# Minibinder variants against a Bacteroidota DUF1905 domain-containing protein

Target sequence: MKHSFKAKIYKVGINPCVKVPDAITAKLAVTKGYIPVKGTIQGYFFQQTLCPIKKEEFRLYVNGPMLKGGNIKVGQIANFLIEQDTLERNKNVPLPEAFKKKLEENNLLTEFEQLAPFRQKEICRYLGNLKTEEALAKNMDKMIRVLQGKDSSPLFRMQ

Starting binder sequence: QEEEEEEESEEEEEELALFFLLIFLAFEGKDGEFDAEEFMEFAQKVAKYNPKAEQIGFEMLQRFISQ

Structure prediction before any mutation:
Amino acid sequence: MKHSFKAKIYKVGINPCVKVPDAITAKLAVTKGYIPVKGTIQGYFFQQTLCPIKKEEFRLYVNGPMLKGGNIKVGQIANFLIEQDTLERNKNVPLPEAFKKKLEENNLLTEFEQLAPFRQKEICRYLGNLKTEEALAKNMDKMIRVLQGKDSSPLFRMQ
Amino acid sequence: QEEEEEEESEEEEEELALFFLLIFLAFEGKDGEFDAEEFMEFAQKVAKYNPKAEQIGFEMLQRFISQ
């Protein structure tokens, strides 16, 4: 069932977004605090996940492709059409060969595979974005120590 | 000098990205899942001390909600 609404695009920090009317989100199924949706902004198709804000309100983040494709800007009122997205968003996360070998050598592959898929993907993405083999080797070793419960130094330095 | 500054900026970005990854891995929201609102609030607080933090948090959020 599709739901239509108009909303003004505003920023939270640098993040363009709209508040989705409560009457609409009350009709949608919440999964682990989030609402997967699909729809259109100004006729431009998107798939997104509505993010909870305080008091059971939900926000739809409006990314660059949505603004460009909808030919719409922050500050303007846009026309939205959304519905529940019931498709499972099941994606395999490619595991870099060097990191897989390190995990196996340390008997951590099963523990890594038990992480939530998004966490696995973010670890692999971080490692894959490193610019040098030295940085890659250092940070793979750090990830191994974090998974072993032996290293959380960067977290404590910031606190 | 410009190469040196670029390398230092890349290291800073790599360390900040690592910091947010480790925070995210330790982060618990309702039901033990990623809590996007709390994470972005944290990123905005860190941005007062390191302006790049808000962009890094936003990019992670965008990857999460595009899954």

All structures, and all judgments of whether a mutation helps, harms or preserves binding, are computed rather than measured.

## Helix 1 and its neighbors at the target's helical face

Adding E14R+F64P to the starting binder should make binding much weaker. Binder Glu14, in helix 1, lies against target Leu130 and makes a backbone hydrogen bond with target Tyr126, while Phe64, in helix 3, touches target Tyr34 and Phe118. The variant cannot be placed reliably. Proline removes an aromatic ring and tends to break helices, and arginine brings positive charge near target Lys131, so either could be responsible. The starting design remains the current lead.

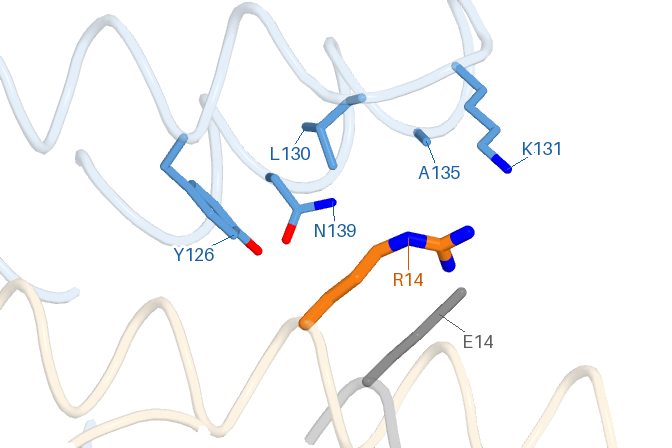
E14R near target Tyr126, Leu130 and Lys131, with the old side chain gray, the new one orange and target residues blue. In every panel, a dashed line is a polar contact in that particular model; the discussion ignores those that don't recur across predictions.

The predicted effect of E14R+E54V is unfavorable, and the pair is dropped. Binder Glu54, in helix 3, touches target Gly13 and Ile14 and hydrogen-bonds to the Ile14 backbone, which a valine side chain cannot do. The binding mode is again uncertain. Arg14 is common to both setbacks but is never tested alone.

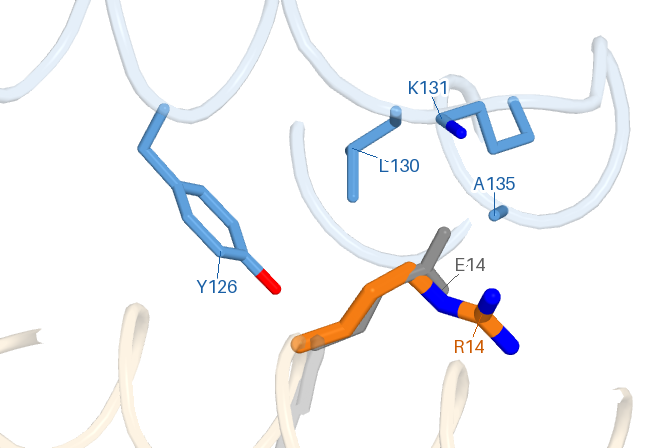
E14R near target Tyr126, Leu130 and Lys131, with the variant laid onto the earlier design's pose.

With E14N+L25F in place, predicted binding is stronger than for the current lead. Binder Asn14 keeps the glutamate's contacts with target Tyr126 and Leu130. Further along helix 1, Phe25 retains the leucine's contacts with target Arg119 and Ile123 and also reaches Phe118 and Glu122, suggesting that the ring fills this site more completely. Binder Glu11 gains a salt bridge to target Lys138, although binder Leu21 loses target Tyr126 and Met143. The pair becomes the current lead, with the credit undivided.

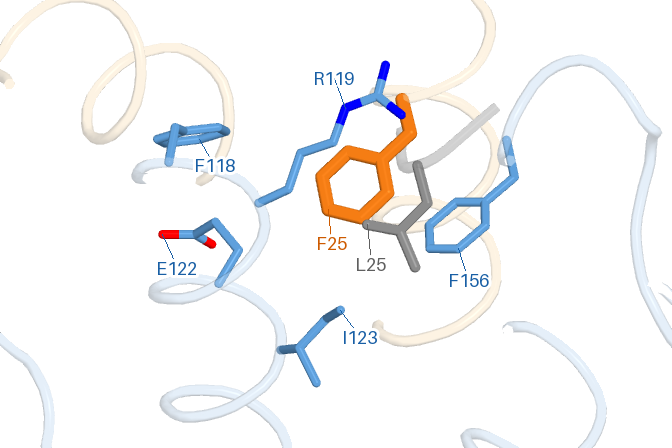
L25F among target Phe118, Arg119, Glu122 and Ile123.

Adding G29D+Q44S should leave binding about the same. In the loop after helix 1, Asp29 forms a salt bridge with target Arg119, which the glycine only grazes. In helix 2, Ser44 gives up the glutamine's faint contact with target Val12 and Gly13. The new salt bridge brings no evident net gain, perhaps because water competes for surface charges, and the pair is not kept.

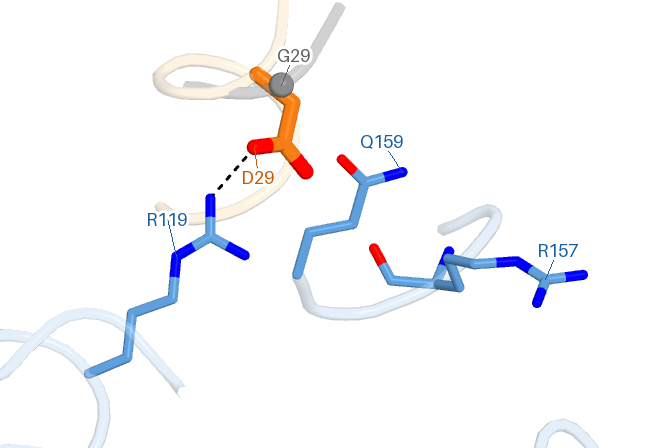
G29D with target Arg119, Arg157 and Gln159.

F24V+Q44S is predicted to favor binding and becomes the current lead. Binder Val24 touches target Phe118, as the phenylalanine does, and Ser44 again has no persistent partner. Elsewhere, binder Gln62 gains a hydrogen bond to the backbone of target Thr49, while binder Leu21 and Phe58 lose target Ile123 and Asn15, respectively. Because Q44S also appears in the preceding neutral variant, F24V is the likelier contributor. A smaller nonpolar group may sit more easily beside Phe25.

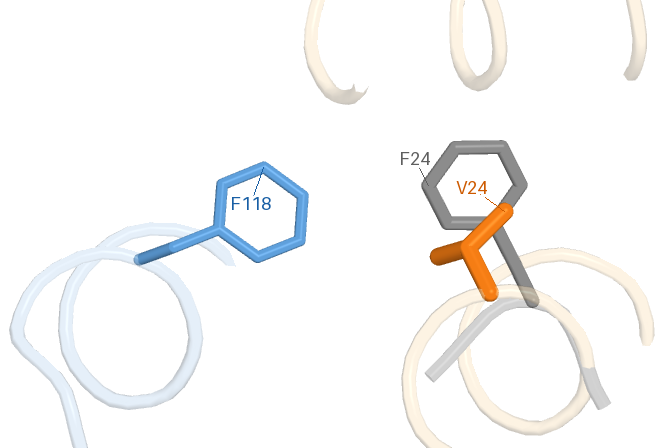
F24V beside target Phe118.

With F25Y+R63K in place, modelled binding is far weaker than for the current lead, and no dependable pose emerges. Tyrosine adds a hydroxyl to the binder ring that fits against target Phe118 and Ile123, where it may lack room or a partner. In helix 3, binder Arg63 forms a salt bridge with target Glu122 while lying close to the like charge of target Arg125. Lysine keeps the charge but may not reproduce that geometry. Neither mutation is kept.

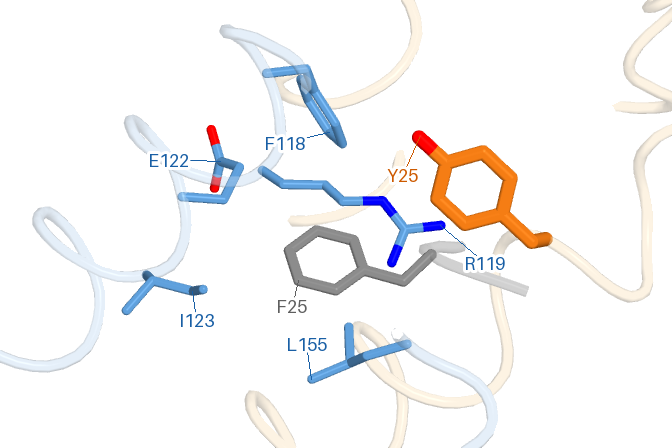
F25Y among target Phe118, Arg119, Glu122 and Ile123, with the variant laid onto the earlier design's pose.

Adding F25Q+E37V should weaken binding sharply, and this variant also lacks a reliable pose. Binder Glu37, in helix 2, only brushes target Arg59, whereas Phe25 is extensively engaged. Replacing the ring with a polar amide is therefore the more plausible cause, consistent with the tyrosine result, although valine is also a poor helix former. The current lead stands.

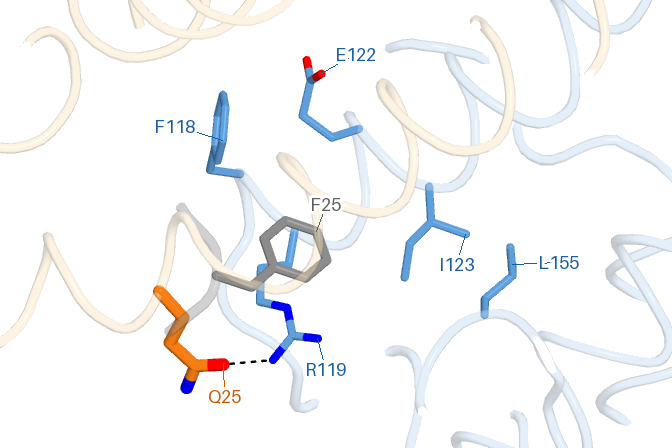
F25Q among target Phe118, Arg119, Glu122 and Ile123.

## Helices 2 and 3 and the target's strands

The computed effect of N50Y+E54S is favorable, and the pair is carried forward. Binder position 50, in the loop before helix 3, has no steady target contact with either residue. Glu54 by now only skims target Ile14 and Asn15, whereas Ser54 rests against Ile14 and hydrogen-bonds to Asn15. Helix 2 also engages: binder Ala36 meets target Cys51, binder Met40 meets target Tyr61, and binder Ser44 hydrogen-bonds to the target Ile14 backbone. A short polar side chain at 54 may permit this closer approach while offering a hydrogen bond that valine cannot, though Tyr50 could contribute indirectly.

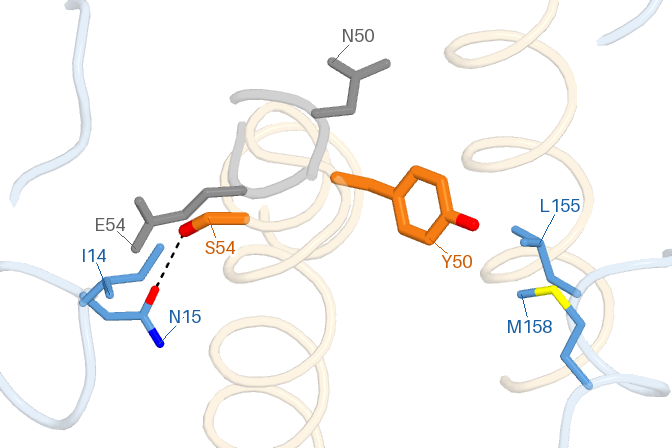
E54S and N50Y, with target Ile14, Asn15, Leu155 and Met158.

With F58N+F64H in place, predicted binding falls far below that of the current lead. Binder Phe58 covers target Gln48, Tyr61 and Asn63, but the smaller asparagine only grazes the last two. His64 still touches target Phe118, though with a more polar ring. Binder Glu28 and Glu37 also lose their close packing with target Arg119 and Ile53, respectively. Both mutations remove nonpolar surface from helix 3, a plausible cost, and both are discarded.

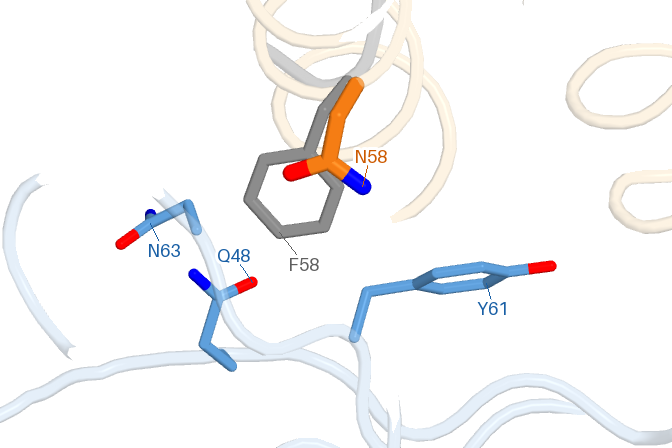
F58N with target Gln48, Tyr61 and Asn63.

Adding E15D+F64H should likewise make binding much weaker. In helix 1, Asp15 trades the glutamate's marginal contact with target Leu155 for a salt bridge to target Lys142. His64 stays on target Phe118, but binder Phe25 loses target Glu122, and the packing losses at binder Glu28 and Glu37 recur. The repeated pattern points toward the shared F64H without isolating it. The pair is set aside.

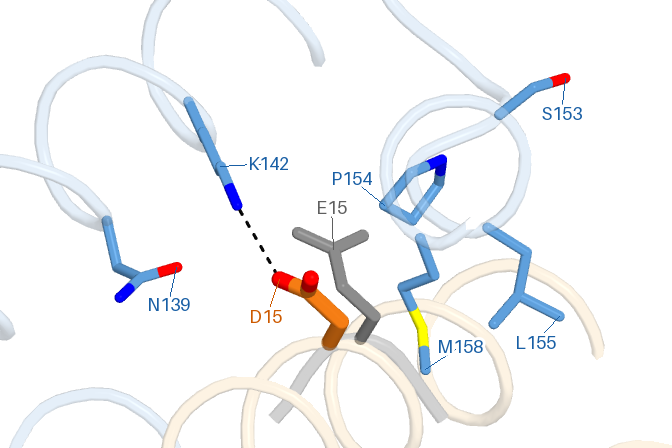
E15D near target Asn139, Lys142 and Leu155.

E6G+Q55D is predicted to be neutral for binding and is not adopted. Binder position 6, early in helix 1, has no stable target contact before or after. In helix 3, Asp55 hydrogen-bonds to the backbone of target Gly64, where the glutamine only brushes target Asn63, Gly64 and Pro65. The bond may be worth little, or glycine's helix-destabilizing tendency may offset it.

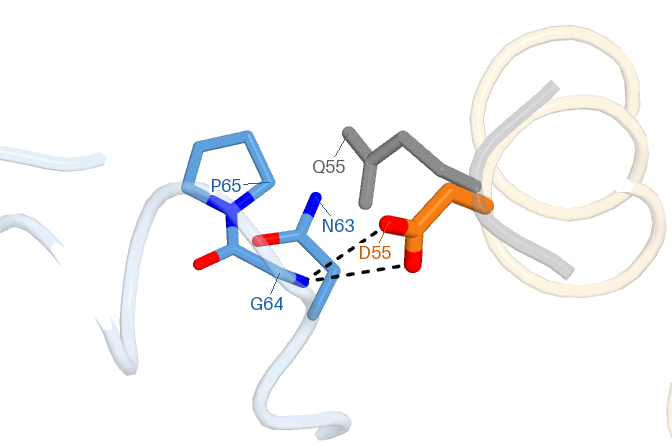
Q55D with target Asn63, Gly64 and Pro65.

With N14K+Q62Y in place, modelled binding is far weaker than for the current lead, which is retained. Binder Lys14 loses the asparagine's hold on target Tyr126 and Leu130. Binder Gln62 lies against target Gln48 and hydrogen-bonds to the Thr49 backbone, whereas tyrosine only grazes target Gln47, Thr49 and Asp85. The binder shifts, and its Phe25 leaves target Phe118 and Glu122. As with arginine, a long cation at 14 may suit the lysine-rich surroundings poorly, but the lost bond at 62 could matter as much.

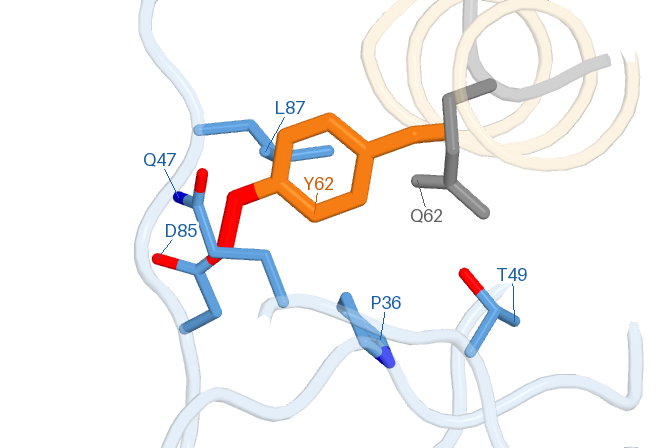
Q62Y near target Gln47, Thr49 and Asp85, with the old binder laid onto the new pose.

## The surfaces around target Phe118 and Tyr126

Adding L16E+V24N should weaken binding greatly. Binder Leu16 has no steady target contact, but Glu16 forms a salt bridge with target Lys138. Asn24 abandons the valine's contact with target Phe118 and hydrogen-bonds to target Arg119. These polar contacts arise in a shifted pose, in which binder Glu11 loses its own bridge to Lys138 and Asn14 loses its target Tyr126 bond and Leu130 contact. They appear to substitute poorly for the original fit, and the variant is dropped.

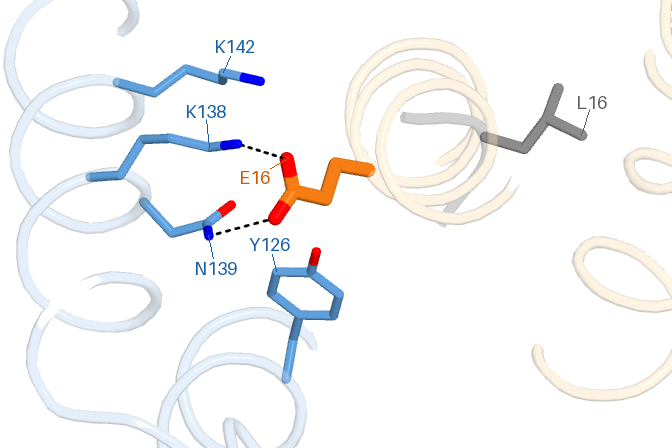
L16E near target Tyr126, Lys138 and Lys142, with the old binder laid onto the new pose.

The predicted effect of E11S+F64M is unfavorable, so the current lead is unchanged. Serine removes the salt bridge from binder position 11 to target Lys138. Met64 still touches target Phe118, but binder Glu28 and Glu37 lose their packing, as in both histidine variants. This suggests that Phe64 helps seat the wider interface, although the lost salt bridge may also contribute.

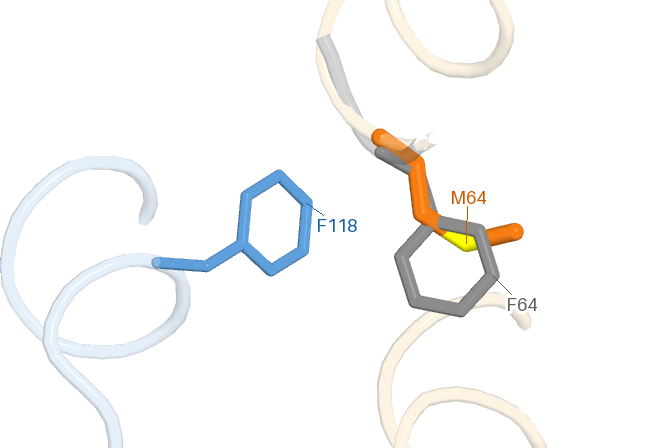
F64M beside target Phe118.

With E28L+F58M in place, computed binding is about the same as for the current lead, and the pair is not kept. Binder Leu28 gives up the salt bridge to target Arg119 but stays against that residue and adds target Phe118. Binder Met58 keeps target Tyr61 while losing Gln48 and Asn63, and binder Gln62 gains a hydrogen bond to Gln48. Unless the effects cancel, position 58 seems to accept a sizeable nonpolar substitute more readily than asparagine.

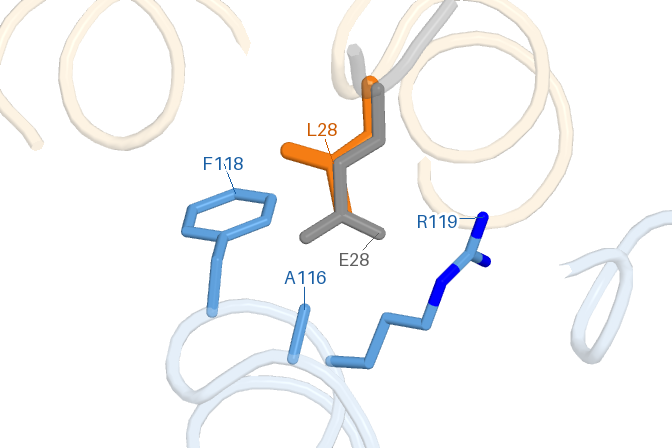
E28L with target Ala116, Phe118 and Arg119.

Adding L18M+Y50L should make binding much weaker, and both are rejected. Binder Met18 keeps the leucine's contact with target Tyr126 and extends to target Lys142 and Met143. Position 50 remains without a steady target partner, while binder Glu37 loses target Ile53 and binder Met40 gains target Asn15. These contacts do not explain so large a decline. An effect of Tyr50 on the binder's own structure is possible but untested.

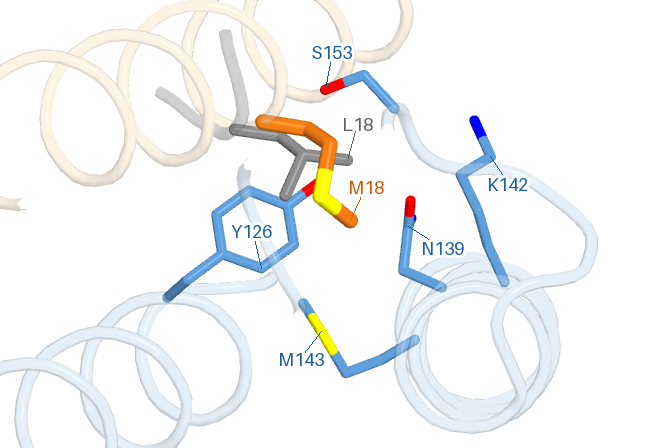
L18M near target Tyr126, Lys142 and Met143.

L21E+E28P is predicted to be strongly unfavorable and is discarded. Binder Leu21 lies against target Glu122, so glutamate would put like charges together. In the shifted pose, Glu21 instead hydrogen-bonds to target Ser153 and touches Leu155. Binder Pro28 loses the salt bridge to target Arg119 and scarcely reaches it, and binder Glu11 and Asn14 lose contacts as well. Since the earlier Leu28 variant tolerates losing that bridge, repulsion at 21 or proline's constraint on the loop is the likelier cause.

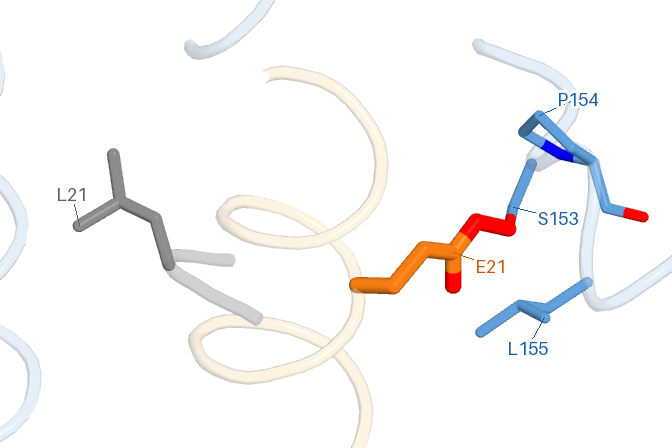
L21E near target Ser153, Pro154 and Leu155, with the old binder laid onto the new pose.

## The interface as a whole

The best design overall carries E14N+F24V+L25F+Q44S+N50Y+E54S. It has a confidently modelled interface and is predicted to bind far better than the starting binder.

Final binder sequence: QEEEEEEESEEEENELALFFLLIVFAFEGKDGEFDAEEFMEFASKVAKYYPKASQIGFEMLQRFISQ

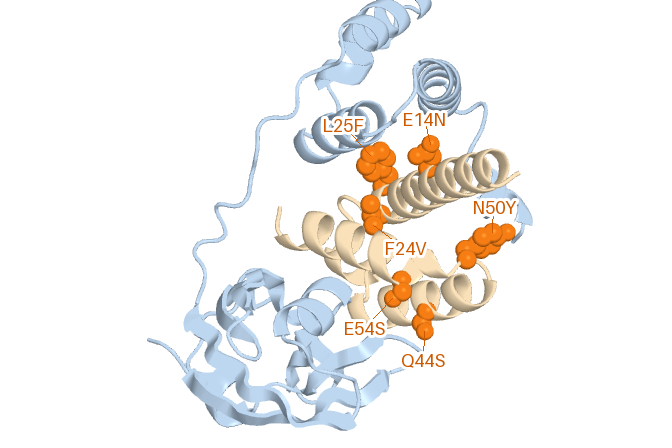
The final complex, with the target pale blue, the binder pale orange and side chains that differ from the start as orange spheres.

On the target's helical face, the predictions favor nonpolar binder side chains around target Phe118: phenylalanine at 25 and 64, and a compact valine at 24. Leucine at 21 and arginine at 63 meet target Glu122. Near target Tyr126 and Leu130, they favor a neutral asparagine at 14, with Ala17 and Leu18 alongside and Glu11 paired with target Lys138.

On the target's strands, they favor small polar serines at binder positions 44 and 54 beside target Ile14 and Asn15, a large nonpolar residue at 58 over target Tyr61, and glutamine at 62 for the target Thr49 backbone. Binder Tyr50 is worth retaining, although its role is unexplained.

The predictions disfavor variants with long cations at binder position 14, polar groups at 24, 25 or 58, acid at 21, proline at 28, or any tested replacement of Phe64. Because the mutations come in pairs, these individual preferences remain inferences. An added salt bridge or hydrogen bond does not in itself promise better predicted binding, especially when nonpolar contact is lost or the binder moves.